Engineer: The target is an Lrp/AsnC family transcriptional regulator from Salipiger sp., possibly just one domain of it: MTTCVFVQIRCKPGTTYRVAEEIALKEIHSELYSTSGEWDLLVKLYVPDGADIGHYINEQLLDVTGMERSLTTLTFKAF

The starting nanobody, numbered sequentially along its chain: QVQLQESGGGLVQAGGSLRLSCAASGISIRTLLLAWYRQTPGKQRERIAIISPRGLTKYVDSVKGRFTISRDDAKNTMYLQMNSLIPEDTAVYYCNLGGLFGRPSDSFWGRGTQVTVSS

Predicted structure:
């Protein structure tokens, strides 16, 4: 069973659309949104079974420029 | 009603070139992600090239350096320049339009154009 995670991304000023485009080109997300508030982007994705979640997310985002910080939220159960 | 019309496919000898076009109507491509896929019988469609609204591109390794995706937003058309073709490139080629945000599965597909590369 794949694990659903959400990644919230804070982008450097002026970079949000570039960061969004770079993520979209990776073909990793099931949903991608721009958001208001503390974070600029919200990414929903599924981590393959057996993968180290932290390593998988870091590897996918390693080369994305313009990110200041990110927060990965694991999910346990969908209701 | 959104419609996509691929053109430029056909038969070509190995080493040759083709340029595929995908003309869109009923939707502006200016803010969209544009992609080319290809499919051989018995296999799943493979995304081979994508271009973002700002012109960022990505290619699968098997076509990198030989194929070039481009967009002409004023003509509402995208292109795939295919150089140094090999028999392995034989497939049906599909254009695809999708939004940057939301779900990638919410997208539009063309009917496909056959490309056949003879040895």
């Amino acid at each position: 069973m794949t694990t659903c995670v959400f990644v919230q991304i804070r982008c450097k000023p002026g970079t949000t659309y570039r960061v969004a485009e770079e993520i979209a080109l990776k073909e990793i997300h099931s949903e991608l949104y721009s958001t208001s508030g503390e974070w600029d982007l919200l990414v929903k994705l599924y981590v393959p079974d057996g993968a180290d979640i932290g390593h998988y997310i870091n590897e996918q985002l390693l080369d994305v420029t313009g990110m200041e910080r990110s927060l990965t939220t694991l999910t346990f159960k969908a209701f | 009603q959104v419609q996509l019309q691929e053109s430029g496919g056909g038969l070509v000898q190995a080493g040759g070139s083709l340029r595929l076009s995908c003309a869109a109507s009923g939707i502006s491509i200016r803010t969209l992600l544009l992609a080319w896929y290809r499919q051989t019988p018995g296999k799943q469609r493979e995304r081979i090239a994508i271009i973002s609204p700002r012109g960022l591109t990505k290619y699968v390794d098997s076509v990198k350096g030989r194929f070039t995706i481009s967009r002409d937003d004023a003509k509402n058309t995208m292109y795939l320049q295919m150089n140094s073709l090999i028999p392995e490139d034989t497939a049906v080629y599909y254009c695809n339009l999708g939004g940057l945000f939301g779900r990638p599965s919410d997208s539009f597909w063309g009917r496909g154009t056959q490309v056949t590369v003879s040895s």

Analyst: Every structure and outcome here is a computed prediction, and none is a laboratory measurement.

Engineer: The first trial is F101->Y, in the binder's CDR3. The phenylalanine packs against target Y17 and A20 on a helix, and L32, Y33, S34 and L41 on the strands. What does an added hydroxyl do?

Analyst: The predicted effect is strongly negative, and the starting design remains our template. The variant finds no reliable placement on the target. The site is largely nonpolar, so the hydroxyl may lack either room or a hydrogen-bond partner.

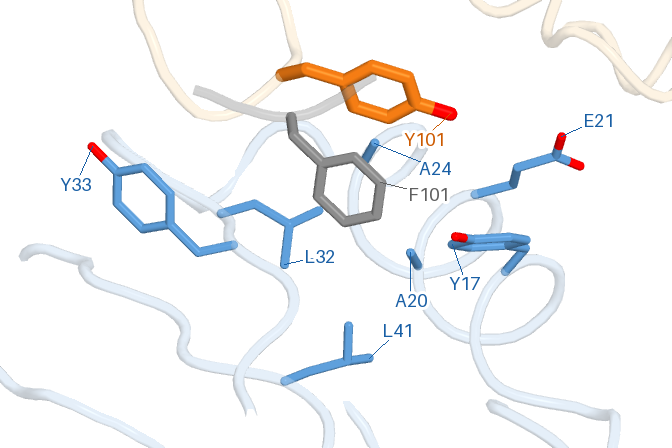
Binder swap F101->Y among target Y17, A20, L32, Y33 and L41, with the old side chain gray, the new one orange and target residues blue. In every panel, a dashed line is a polar contact in that particular model; the discussion ignores those that don't recur across predictions.

Engineer: What about R54->N + R103->H? Binder R54, in CDR2, lies against target E21 and hydrogen-bonds to it through its own backbone. Binder R103, in CDR3, rests on target E31.

Analyst: Computed binding goes down sharply, and the complex no longer takes a dependable shape. Both swaps shorten a side chain and remove positive charge beside a glutamate, but this trial cannot tell which swap or which property matters. The template is unchanged.

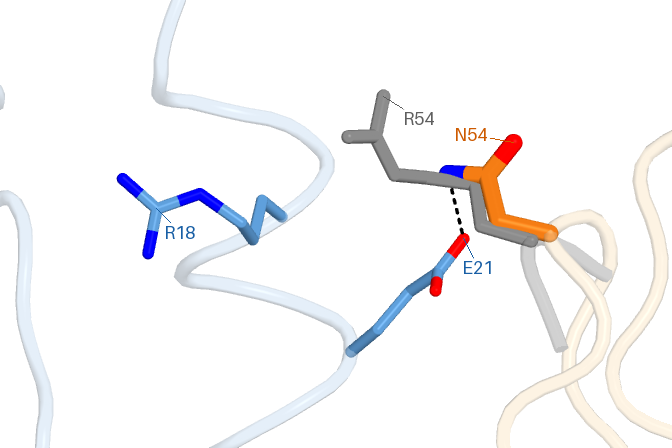
Binder swap R54->N near target R18 and E21.

Engineer: How does T31->D fare? This threonine in the binder's CDR1 has no lasting contact with the target.

Analyst: It outperforms the template in silico and is carried forward. The aspartate makes no lasting contact either, so the contacts do not explain the gain. An indirect effect on the loop's shape is possible.

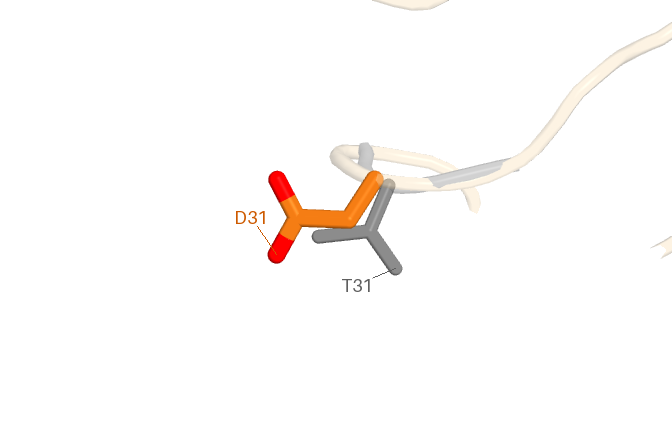
Binder swap T31->D, with no target residue near enough to draw.

Engineer: In the binder's CDR2, S52 sits against target E21 and hydrogen-bonds to it. What happens with S52->K?

Analyst: That is predicted to weaken binding greatly, so the serine stays. No trustworthy arrangement of the complex emerges. Lysine beside glutamate looks attractive on charge alone, but a long side chain probably cannot fit where a small hydroxyl reaches E21 directly.

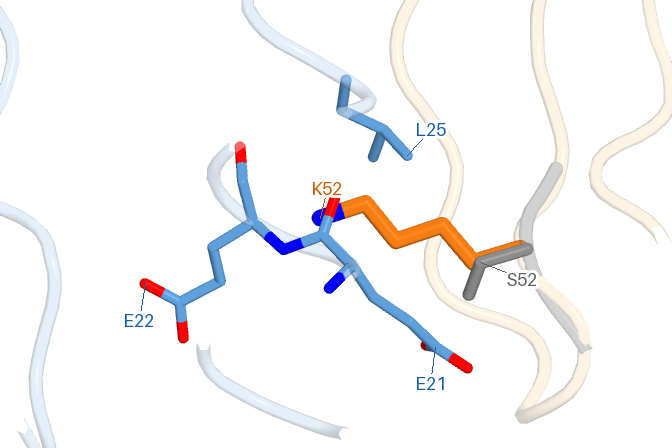
Binder swap S52->K overlaid on the template's pose, beside target E21, E22 and L25.

Engineer: Binder P104, in CDR3, packs against target H29 and S30, where a loop runs into a strand. What is predicted for P104->R?

Analyst: Computed binding goes up, and R104 joins the template. The arginine lies against target E27 and H29, hydrogen-bonds to the backbone of H29, and pairs its own backbone with that of S30. Proline has no amide hydrogen to donate, so replacing it plausibly permits the backbone pairing, while the long, positive side chain suits the neighborhood of E27.

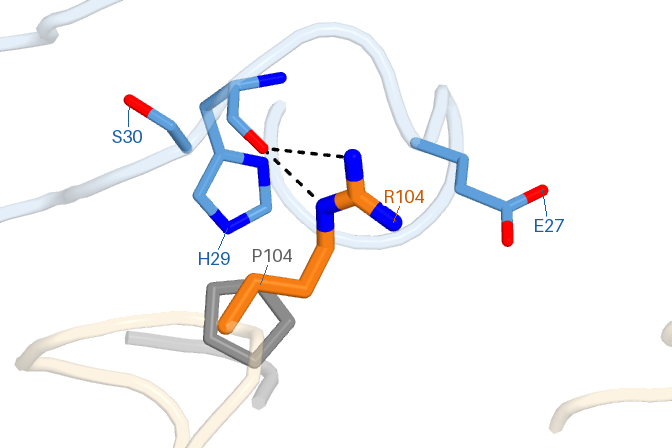
Binder swap P104->R with target E27, H29 and S30.

Engineer: Next door, binder R103 rests on target E31. Does R103->K change anything?

Analyst: The predicted effect is neutral, and the template keeps its arginine. Lysine rests on E31 in the same way, which suggests that this contact does not need arginine's guanidinium group.

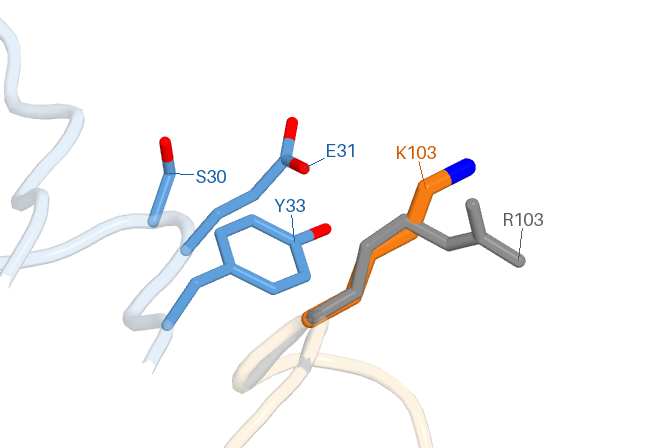
Binder swap R103->K alongside target S30, E31 and Y33.

Engineer: Back to binder F101, which spans the target's helix and strands from Y17 and A20 across to L32 and L41. What about F101->T?

Analyst: It underperforms in silico by a wide margin and is dropped. Threonine only grazes target L32, Y33 and S34, and no longer reaches Y17, A20 or L41. Taken with the tyrosine result, this points to a site that needs filling with a large, wholly nonpolar side chain.

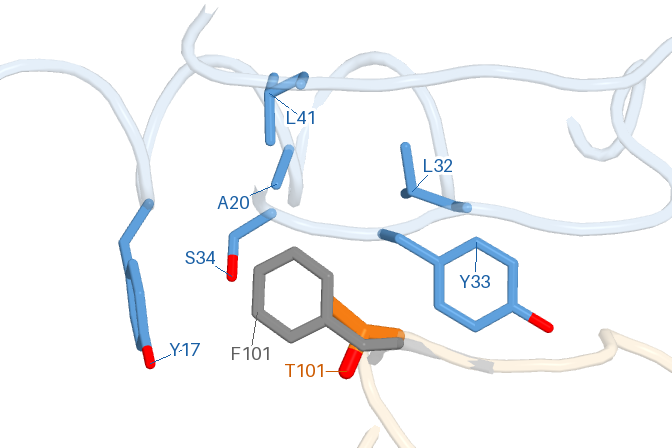
Binder swap F101->T among target Y17, A20, L32, Y33, S34 and L41.

Engineer: Consider P53->S + R104->E. Binder P53, in CDR2, just brushes target E21. Binder R104 lies along target E27 and H29, with hydrogen bonds to the backbone at H29 and S30.

Analyst: Predicted binding falls steeply, with no convincing placement of the nanobody, so neither swap is kept. A glutamate at 104 could be repelled by target E27, and losing the proline could loosen CDR2. With both changed together, neither explanation is established.

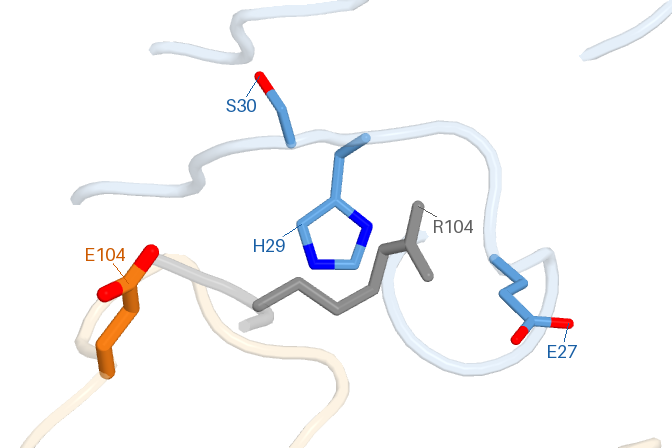
Binder swap R104->E overlaid on the template's pose, near target E27, H29 and S30.

Engineer: Farther along the binder's CDR3, S107 makes no consistent contact with the target. How does S107->K do?

Analyst: Computed binding stays about level, and the template stands. The lysine forms a salt bridge with target E27, and binder L56 picks up packing on target E22 and L25, yet these bring no net gain. E27 already pairs with binder framework residue R47, so another positive partner may have little to add.

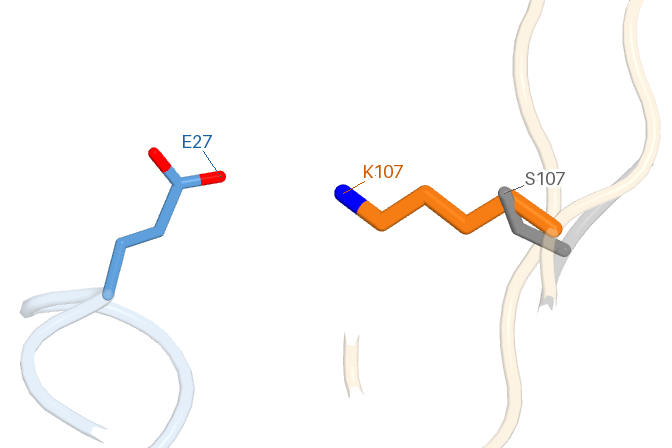
Binder swap S107->K with target E27.

Engineer: And P53->Y + F101->V? Binder P53 makes only glancing contact with target E21, while binder F101 occupies the site around target Y17, A20, L32 and L41.

Analyst: The pair has a strongly negative predicted effect and is set aside. The modelled complex is too uncertain to read contacts from. Valine is nonpolar but probably too short for the site, which would agree with the threonine trial, though the bulky tyrosine at 53 could also contribute.

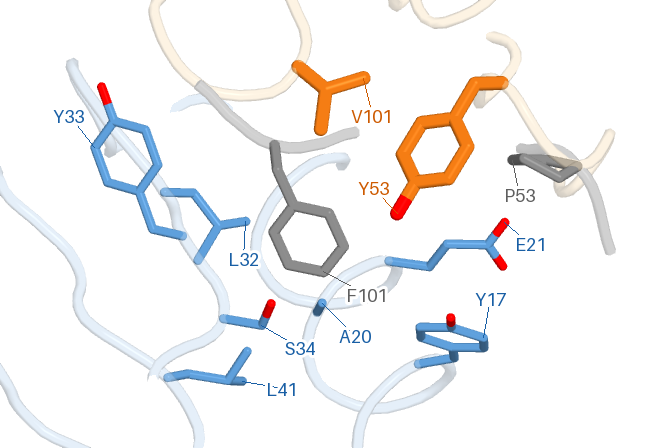
Binder swaps P53->Y + F101->V with target Y17, A20, E21, L32, Y33, S34 and L41.

Engineer: Binder S28, in CDR1, has no steady partner on the target. What does S28->T do?

Analyst: It performs on a par with the template in silico and is not adopted. Threonine finds no partner either, so the extra methyl group presumably has nothing on the target to act on.

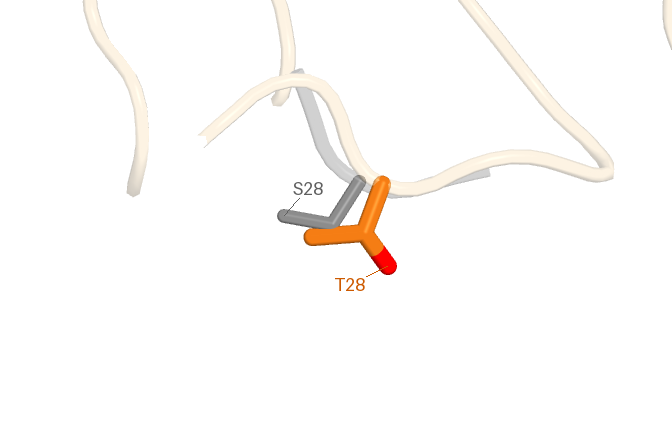
Binder swap S28->T, with no target residue within drawing range.

Engineer: What about R30->D + G99->P? Binder R30 is in CDR1 and G99 in CDR3, and neither touches the target consistently.

Analyst: Together they are predicted to strengthen binding, and both enter the template. Neither new residue makes a steady contact, so the interface offers no direct explanation. Proline might stiffen CDR3 just ahead of binder L100 and F101, or the charge reversal in CDR1 might help, but the credit belongs to the pair.

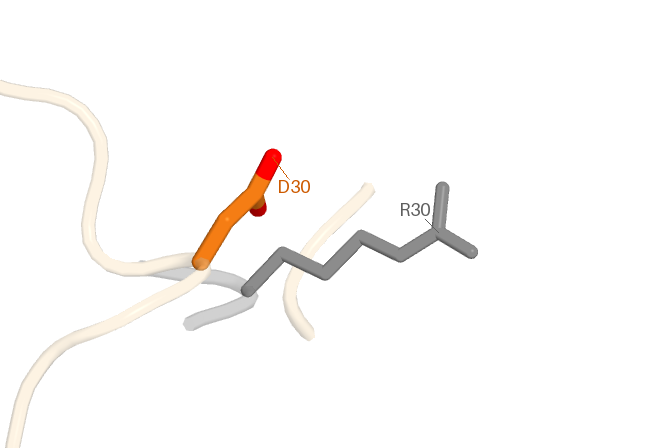
Binder swap R30->D, with no target residue close enough to show.

Engineer: Binder R103 still lies against target E31. What if it turns aromatic, with R103->F?

Analyst: Computed binding hardly moves, so arginine stays. Phenylalanine also packs on E31, while binder L33 loses its contact with target A24. Since both lysine and phenylalanine serve here, the position seems to supply packing surface, with positive charge optional.

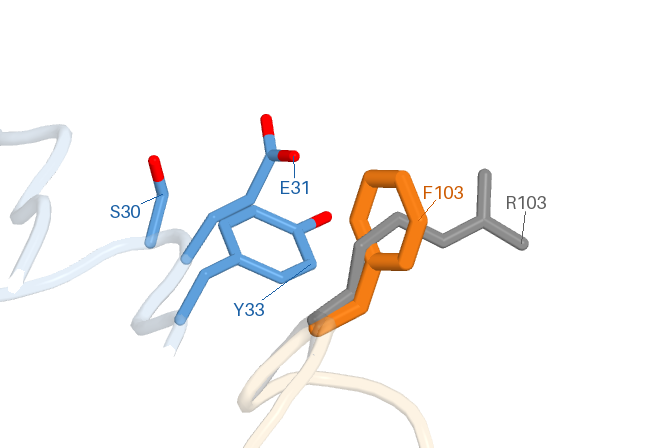
Binder swap R103->F alongside target S30, E31 and Y33.

Engineer: Then R104->G. The binder's arginine packs on target E27 and H29, hydrogen-bonds to the H29 backbone, and pairs backbone to backbone with S30.

Analyst: That underperforms in silico, and R104 is retained. Glycine preserves the backbone bond with S30 but gives up the contacts with E27 and H29. So the backbone pairing is probably only part of arginine's advantage, with its side chain contributing too. Glycine's flexibility may add to the cost.

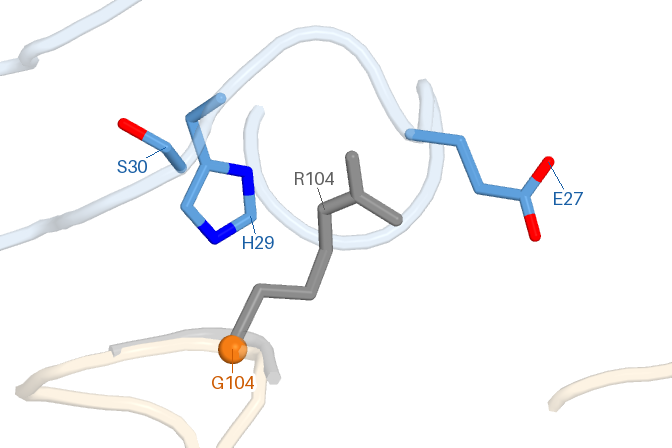
Binder swap R104->G with target E27, H29 and S30.

Engineer: How about S52->I, at the binder serine that touches and hydrogen-bonds to target E21?

Analyst: The predicted effect is negative, and the swap is not kept. Isoleucine packs on target E21 and L25 but cannot replace the hydroxyl's hydrogen bond. Binder R54 also loses its backbone bond to E21, and binder L33 its contact with target A24, although binder R104 gains a salt bridge to target E27. As with lysine, extra bulk seems to disturb the close fit of CDR2 around E21.

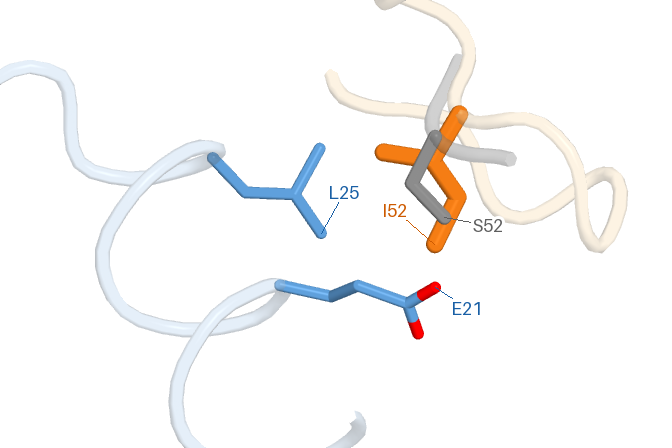
Binder swap S52->I beside target E21 and L25.

Engineer: In the current template, binder R54 packs on target R18 and E21, and its backbone hydrogen-bonds to E21. What comes of R54->L?

Analyst: No real change in binding is predicted, and the template stays as it is. Leucine holds those contacts and also reaches target Y17. The hydrogen bond comes from the main chain, and leucine can apparently stand in for the nonpolar stretch of arginine, so the charge looks dispensable.

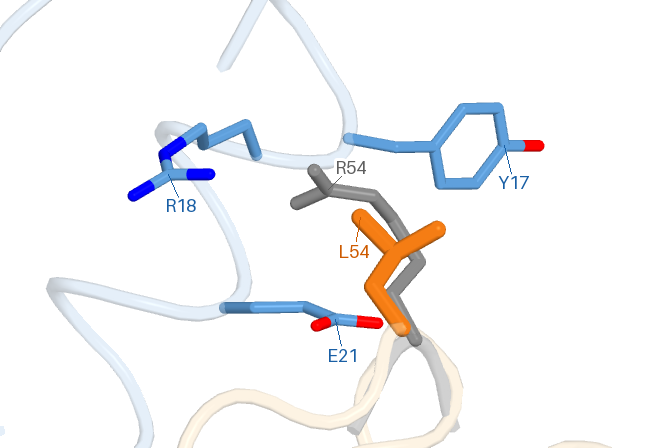
Binder swap R54->L against target Y17, R18 and E21.

Engineer: And the combination S28->T + R54->L? Binder S28 has no regular target contact, while binder R54 lies on target R18 and E21, with its backbone bonded to E21.

Analyst: The combination ties with the template in silico, so neither swap goes forward. T28 still has no partner, L54 maintains the packing and the backbone bond, and binder L56 now touches target R18. Each swap is neutral alone, and there is no sign that they cooperate.

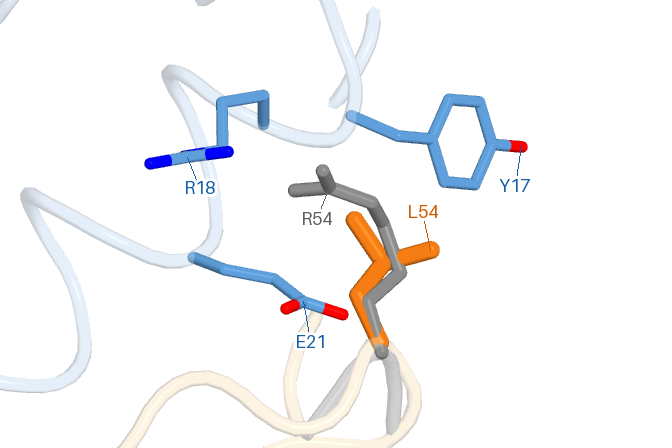
Binder swap R54->L, from the combined variant, with target Y17, R18 and E21.

Engineer: Binder I50, in CDR2, packs against L25 on the target's helix. What is the effect of I50->G?

Analyst: Computed binding is essentially unchanged, and the template keeps isoleucine. Glycine scarcely reaches L25, but binder L33 now packs there, and binder K58 gains contact with target K26. These neighbors may compensate for the missing side chain.

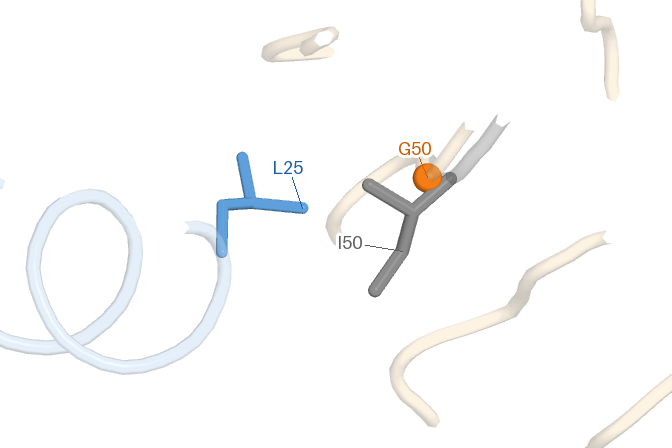
Binder swap I50->G next to target L25.

Engineer: What about R54->M + K58->M, both in the binder's CDR2? R54 packs on target R18 and E21 and bonds to E21 through its backbone, and K58 leans on target L25.

Analyst: The predicted effect is again neutral, so the template holds. M54 keeps the arginine's contacts and adds target Y17, M58 still leans on L25, and binder P53 settles against target E21. Both positions appear to work through the nonpolar length of their side chains, which methionine also provides.

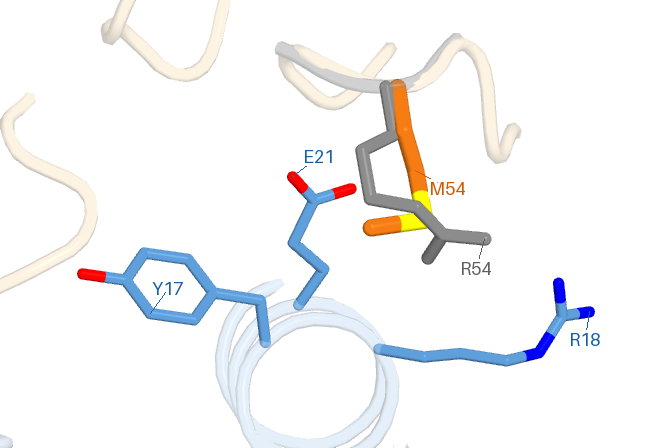
Binder swap R54->M against target Y17, R18 and E21.

Engineer: Which design comes out best overall?

Analyst: The template carrying R30->D + T31->D + G99->P + P104->R. It far outperforms the starting design in silico, and its modelled interface is a confident one. Its sequence is: QVQLQESGGGLVQAGGSLRLSCAASGISIDDLLLAWYRQTPGKQRERIAIISPRGLTKYVDSVKGRFTISRDDAKNTMYLQMNSLIPEDTAVYYCNLGPLFGRRSDSFWGRGTQVTVSS

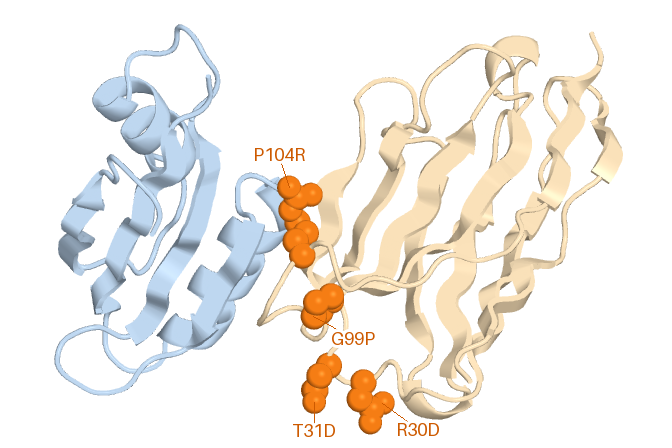
The whole final complex, with the target pale blue, the binder pale orange and the side chains that differ from the start as orange spheres.

Engineer: So what does this target want from a binder?

Analyst: The predictions favor phenylalanine at binder 101, set between target Y17 and A20 on the helix and L32 and L41 on the strands. Around it, binder L100 packs on the helix, and binder G102 and R104 pair their backbones with target L32 and S30. Arginine is the best residue tried at 104, where it also reaches target E27 and H29. In CDR2, the small hydroxyl of S52 is preferred for target E21, supported by the backbone of residue 54. The binder's framework meets target E27 through Y37 and R47, though neither is varied here.

Binder positions 54, 58 and 103 seem to need packing surface more than charge, and position 50 tolerates even glycine. Aspartate at binder 31 is favored, as is D30 together with P99, for reasons the contacts do not reveal.

The predictions argue against a smaller or hydroxyl-bearing residue at 101, bulk at 52, and glycine or proline at 104. Glutamate at 104, replacements for P53, and N54 with H103 are suspect, but appear only in paired swaps. A new salt bridge or extra packing does not by itself guarantee stronger predicted binding.